The starting design is a 71-residue minibinder with four helices, and its target is a carboxymuconolactone decarboxylase family protein from Gammaproteobacteria. How the binder sits is uncertain, because modelling finds no reliable placement for it on the target. Every structure and effect described here is predicted, and none is measured.

Target sequence: MSNYQEQLQQLTDFENHYQYDAQYLKDMLTLAYSSYEKFAGFQPMASHRDLLPLEAFWVAKVAGMQTEDCGGCLELTIKMAKEQGVSSDILNAALKGGQALPEALQVVYQYARQVAGQGQVDQEVMDAISESFSKGQLLEFGVIIAATKVFPTVKRAVGMKEACALISVDAA

Starting design: MRPIEVIKKILEAAKKNGDEKAAKEVEKLIEQNLNVDPPWLLLIISGYAYYMEEKTREEAKRLIREYLEER

In silico complex, binder last:
């Protein structure tokens, strides 16, 4: 099996598992292979969790992805979070703006929305997140929130449109 | 063979080769995904192979290829 056939099969398995349209990555593999190699080397950054608790990690990624106009990307994020054991209640609360999250995760949600957005994080939010998370954990939040923006950015660059729709997570 | 079993074999290869950084990272990925067997773990490992020592990378690619060929 060639490297191309191996990488195409991995993308196909990913598509089938998540019901996610990865055609833009298959196109990159075919039409821009050296870019695909760098993109493949980036993927460990997007999944990196070392210092952050599981629920904080996924709430931050959901909140960050919500600032992008990519419904498929958000659906994928929810599916991965469920797969890793984050409860539907937490994920639904994040999808609906975070107000129903436990207090500590509400702070994470607000923080991640502002980090992913334009401008500075409000000092009140910075103070609140810093009470529960170390500087190292804040840096890890920054890394994973930045990583969420890579996927919808590449899709926009090739004109791949996805309807921005409200997503609900089925009760487990 | 399931993706998680392939990844466990990659962990053993990293340990055998003394690739401590790869062993630590692969072990963490296994630990974080004990209840899951998603094929994107193989995508993550494939991307991380760029950072592995040569022998570990070659063995990881071989193990992934064998898994994909059996399907």
């Amino acid at each position: 099996m060639s490297n191309y056939q191996e990488q195409l099969q991995q993308l196909t398995d990913f598509e089938n598992h998540y019901q996610y349209d990865a055609q833009y990555l298959k196109d990159m593999l075919t039409l821009a292979y050296s870019s695909y190699e760098k993109f493949a080397g980036f993927q460990p950054m997007a999944s990196h969790r070392d210092l952050l608790p599981l629920e904080a990690f996924w709430v931050a990624k959901v909140a960050g992805m919500q600032t992008e106009d990519c419904g498929g990307c958000l659906e994928l994020t929810i599916k991965m979070a469920k797969e890793q054991g984050v409860s539907s209640d937490i994920l639904n609360a994040a999808l609906k703006g975070g107000q129903a999250l436990p207090e500590a995760l509400q702070v994470v949600y607000q923080y991640a929305r502002q980090v992913a957005g334009q401008g500075q994080v409000d000092q009140e939010v910075m103070d609140a997140i810093s009470e529960s998370f170390s500087k190292g954990q804040l840096l890890e939040f920054g890394v994973i929130i930045a990583a969420t923006k890579v996927f919808p950015t590449v899709k926009r660059a090739v004109g791949m449109k996805e309807a921005c729709a409200l997503i609900s997570v089925d009760a487990a | 063979m399931r993706p998680i079993e392939v990844i466990k074999k990659i962990l053993e290869a990293a340990k055998k080769n003394g690739d401590e950084k790869a062993a630590k990272e692969v072990e963490k990925l296994i630990e974080q995904n004990l209840n899951v067997d998603p094929p994107w773990l193989l995508l993550i490992i494939s991307g991380y192979a760029y950072y592995m020592e040569e022998k570990t990378r070659e063995e990881a690619k071989r193990l992934i290829r064998e898994y994909l060929e059996e399907r």

Each candidate alters the parent, meaning the best design so far, and is compared with it. Changes always refer to binder residues.

## Candidate 1: W40→R

W40 lies in helix 3, with no contacts we can assign while the parent's placement is uncertain. Under W40→R, predicted binding to the target is worse. The candidate also lacks a reliable pose, so any explanation rests on chemistry alone: a flexible, charged arginine may be a poor substitute for a broad aromatic ring.

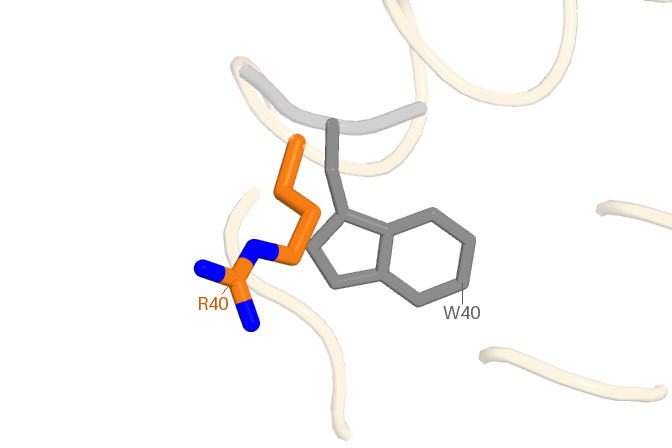
W40→R, with the old binder laid onto the new pose and no target residue near enough to draw; close-ups show old side chains in gray, new ones in orange and target residues in blue. Throughout, dashed lines are the polar contacts of just the one model drawn; some don't hold up in repeat predictions, and the text doesn't count them.

## Candidate 2: L42→F

L42, also in helix 3, has no known target partner. What L42→F does to predicted binding is leave it about as it is. The placement stays unresolved, and the larger, still hydrophobic side chain brings no evident benefit. The parent is kept.

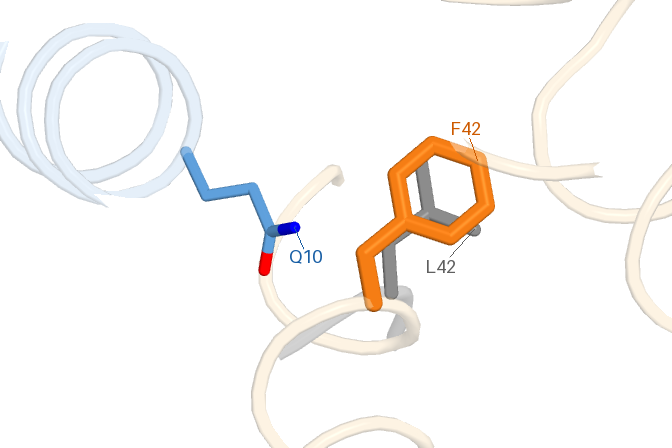
L42→F, shown with the target's Q10.

## Candidate 3: L42→A + L43→H

Neither of these adjacent helix 3 leucines has established contacts. L42→A + L43→H yields a binder expected to grip the target less firmly than the parent. No dependable pose emerges. Shrinking one leucine and making the other polar removes hydrophobic surface, a plausible cost, but we cannot tell which change matters.

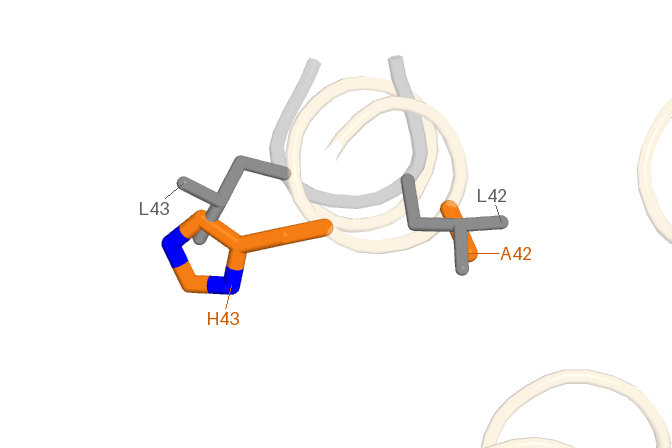
L42→A + L43→H, with the old binder laid onto the new pose and no target residue within drawing range.

## Candidate 4: P39→K

P39 begins helix 3, and what it touches is so far unknown. Under P39→K, modelled binding is worse. With the candidate's placement just as uncertain, contacts offer no explanation. Proline often suits the first turn of a helix, and lysine may give up useful rigidity there.

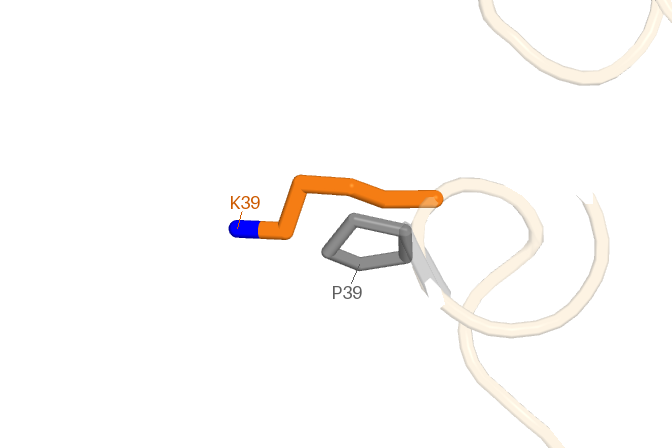
P39→K, with the old binder laid onto the new pose and no target residue nearby.

## Candidate 5: Y50→V

Y50 sits farther along helix 3, again without assignable contacts. Y50→V leaves predicted binding essentially where it was. The small, branched valine just grazes the target's G41, which apparently adds too little to matter. The parent retains its tyrosine.

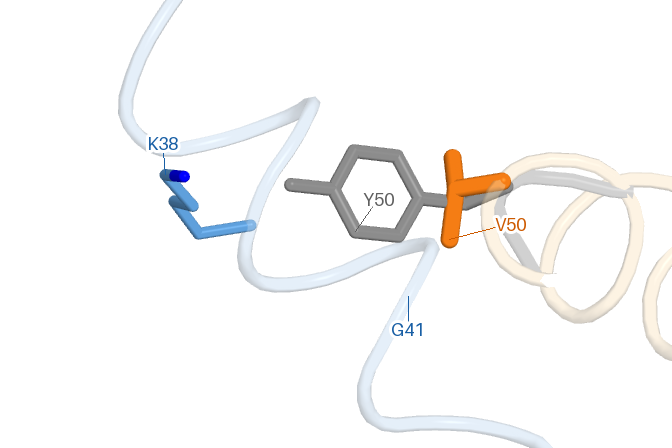
Y50→V, shown with the target's K38 and G41.

## Candidate 6: R71→D

R71 is the binder's last residue, just beyond helix 4, and has no identified partner. R71→D yields a binder with a weaker computed grip than the parent's. Its pose is unresolved too. Turning a positive charge negative could be unfavorable against a target rich in acidic residues, though no contact here shows it.

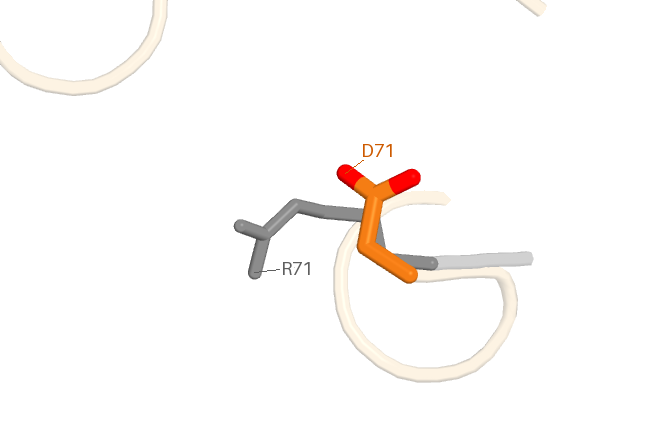
R71→D, with the old binder laid onto the new pose and no target residue close enough to show.

## Candidate 7: K28→R + P38→S

K28 is in helix 2 and P38 is in the loop before helix 3, and neither can be matched to a target residue. Under K28→R + P38→S, predicted binding is far better, and this candidate becomes the parent.

The binder now has a defined placement. R28 rests against the target's D50 and forms a salt bridge with it, while S38 lies against the target's H17 and hydrogen bonds to its Y18. Arginine offers a longer reach and a broader charged group than lysine, and serine supplies a hydroxyl that proline lacks. Either or both could anchor the pose, since they are not tested separately.

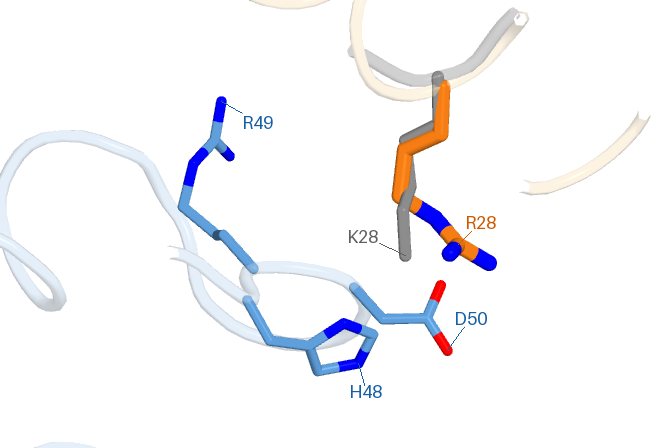
The K28→R change, shown with the target's H48, R49 and D50.

## Candidate 8: E70→S

E70, at the end of helix 4, makes no consistent contact with the target. What E70→S does to expected binding is leave it roughly unchanged. Serine finds no steady partner either, suggesting that this position lies outside the interface. The change is not carried forward.

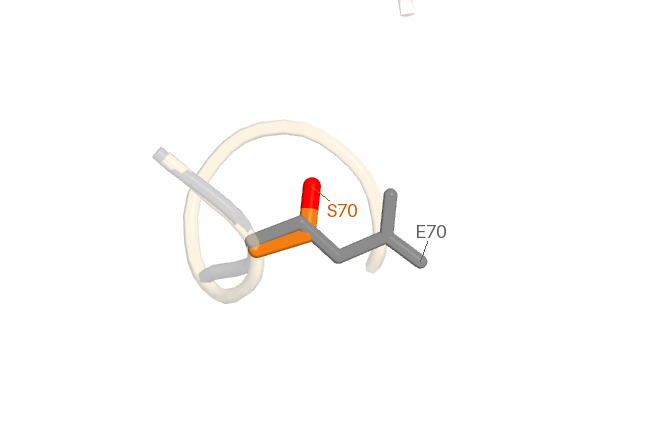
E70→S, with no target residue near enough to draw.

## Candidate 9: W40→R + L43→M

In the parent's helix 3, W40 nestles against the target's F14, Y18, S47 and M80, and L43 meets the target's Q10 and F14. W40→R + L43→M yields a binder predicted to hold the target far less firmly, and the defined pose disappears.

Arginine is the likelier culprit, because it puts a charge among largely aromatic and hydrophobic neighbors and was already unfavorable alone in candidate 1. This pair cannot tell us what methionine does by itself.

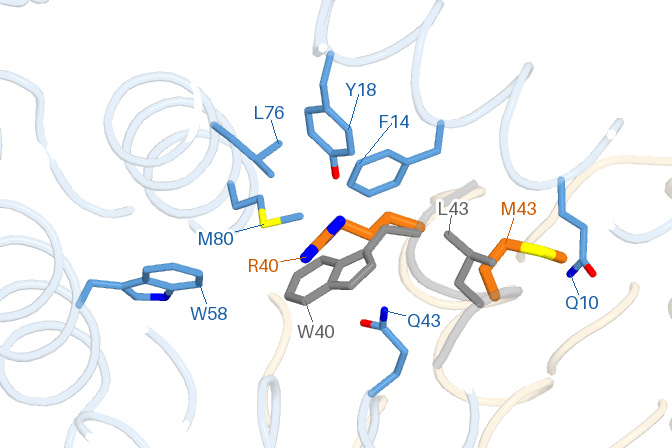
W40→R + L43→M, laid onto the parent's pose, with the target's Q10, F14, Y18, Q43, W58, L76 and M80.

## Candidate 10: I44→L + G47→V

Along the same helix, I44 touches the target's S47, and G47 skims the target's A40, G41 and P44. Under I44→L + G47→V, modelled binding is far worse, and the binder can no longer be placed reliably. Glycine lets two helices approach closely, so valine may wedge them apart, although this candidate alone does not separate the changes.

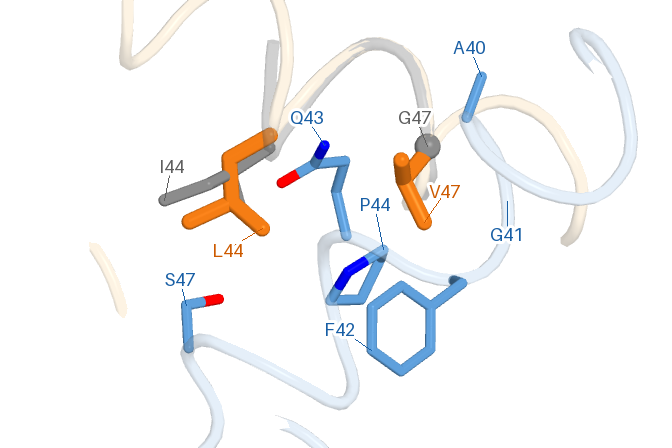
I44→L + G47→V, laid onto the parent's pose, with the target's A40, G41, F42, Q43, P44 and S47.

## Candidate 11: I44→L

Here only I44, the neighbor of the target's S47, is replaced. What I44→L does to predicted binding is leave it about level, so the parent stays. Leucine keeps that contact and also reaches the target's Q43 and P44, showing that touching more residues need not improve a design. Since leucine is tolerated alone, G47→V probably caused the loss in candidate 10.

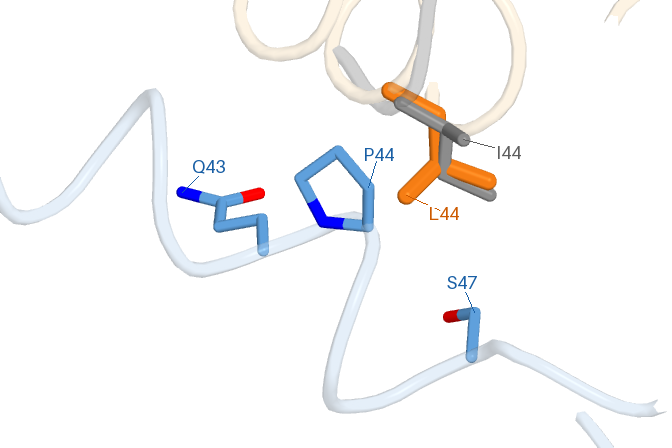
I44→L, shown with the target's Q43, P44 and S47.

## Candidate 12: Q32→E

Q32, in helix 2, lies against the target's R49 and hydrogen bonds to its backbone. Q32→E yields a binder whose predicted grip is far weaker than the parent's.

E32 still touches R49, but the hydrogen bond is gone and no salt bridge replaces it. Elsewhere, R28 gains contact with the target's H48 and S38 loses contact with the target's H17. Glutamine's amide can donate a hydrogen bond to a backbone carbonyl, whereas charged glutamate cannot, which may explain the loss. The target's nearby D50 could also repel the new charge.

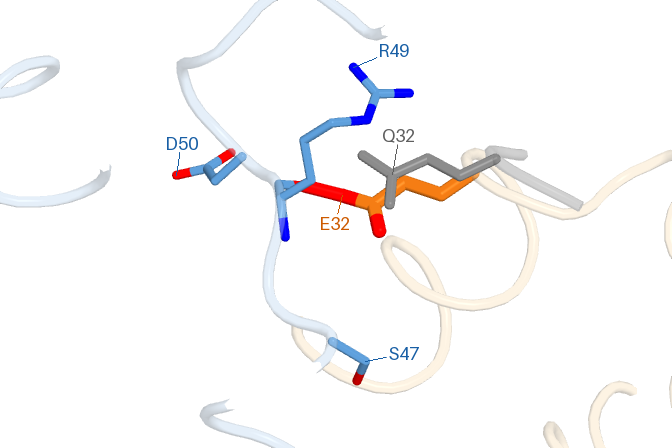
Q32→E, shown with the target's S47, R49 and D50.

## Candidate 13: L68→I

L68, in helix 4, leans on the target's E6, Q9 and Q10. Under L68→I, computed binding is worse. Isoleucine keeps the contacts with Q9 and Q10 but loses the one with E6. It branches closer to the backbone than leucine, so it probably covers this patch less well despite being the same size.

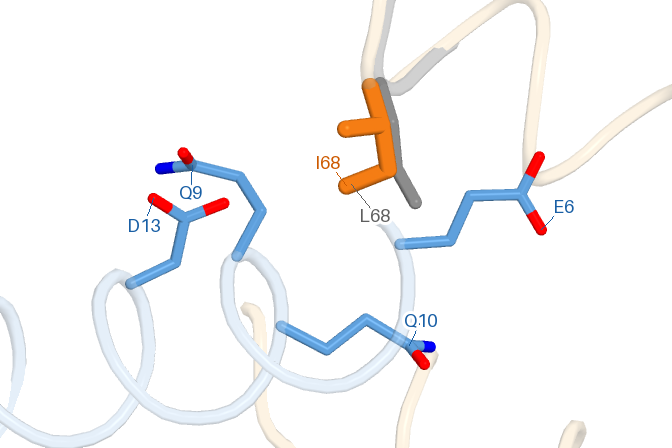
L68→I, shown with the target's E6, Q9, Q10 and D13.

## Candidate 14: L43→M

L43 contacts the target's Q10 and F14, and this time it is changed alone. What L43→M does to predicted binding is strengthen it, making this the new parent.

M43 has the same partners, so their identity does not explain the gain. Its flexible, unbranched chain may settle more snugly against the ring of F14. The result also supports W40→R as the damaging change in candidate 9.

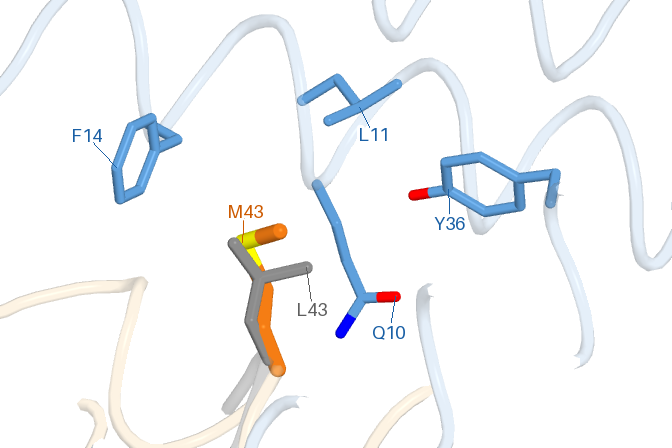
L43→M, shown with the target's Q10, L11, F14 and Y36.

## Candidate 15: P3→Y

P3, at the start of helix 1, has no lasting target contact. P3→Y yields a binder expected to grip the target more firmly than the parent, and the change is kept.

Y3 only brushes the target's D13, but new contacts appear along helix 3. P39 meets the target's F14, while M43 reaches the target's Q43 and makes a backbone hydrogen bond to its Q10. The benefit may therefore be indirect, arising from a small adjustment in how the binder sits.

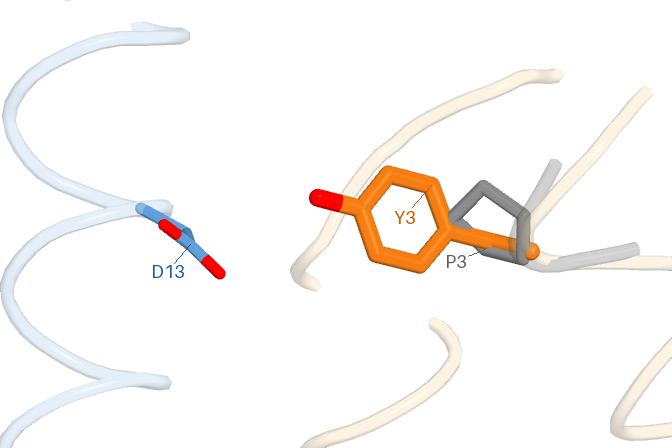
P3→Y, shown with the target's D13.

## The final design

Candidate 15 is the best design overall, carrying P3→Y + K28→R + P38→S + L43→M. Its predicted binding is far better than the starting design's, and its interface is modelled with confidence.

Final design: MRYIEVIKKILEAAKKNGDEKAAKEVERLIEQNLNVDSPWLLMIISGYAYYMEEKTREEAKRLIREYLEER

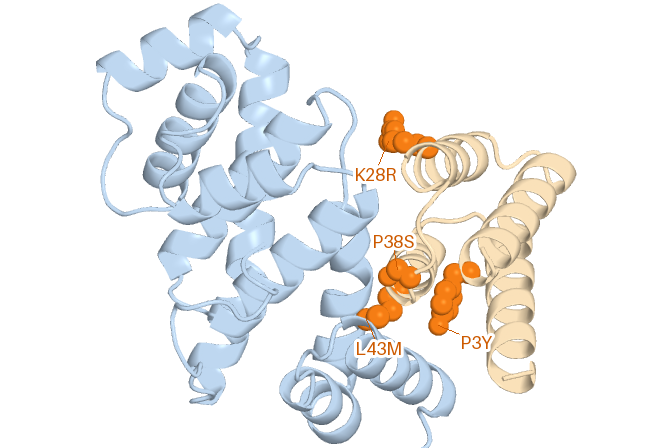
The whole final complex, with the target in pale blue, the binder in pale orange and side chains that differ from the start as orange spheres.

## What this target wants

The predictions favor a hydrophobic center on helix 3. This means a large aromatic at W40 against the target's F14, Y18 and M80, a flexible methionine at position 43 beside the target's F14, and proline at position 39. Position 44 accepts isoleucine or leucine, while position 47 appears to need glycine's small size.

Around this center, they favor matched polar groups. R28, paired with the target's D50, and S38, bonded to the target's Y18, are supported as a pair. Q32 supplies an amide for the backbone of the target's R49. The final model also has hydrogen bonds from N33, S46 and Y51 to the target's Q84, Q10 and G41 backbone, respectively, though these positions are never varied.

Toward the binder's ends, the models prefer tyrosine at position 3 and leucine at 68, with R65 and R71 forming salt bridges to the target's E6 and D13. They disfavor a positive charge at 39 or 40, an acid at 32 or 71, isoleucine at 68 and, probably, added bulk at 47.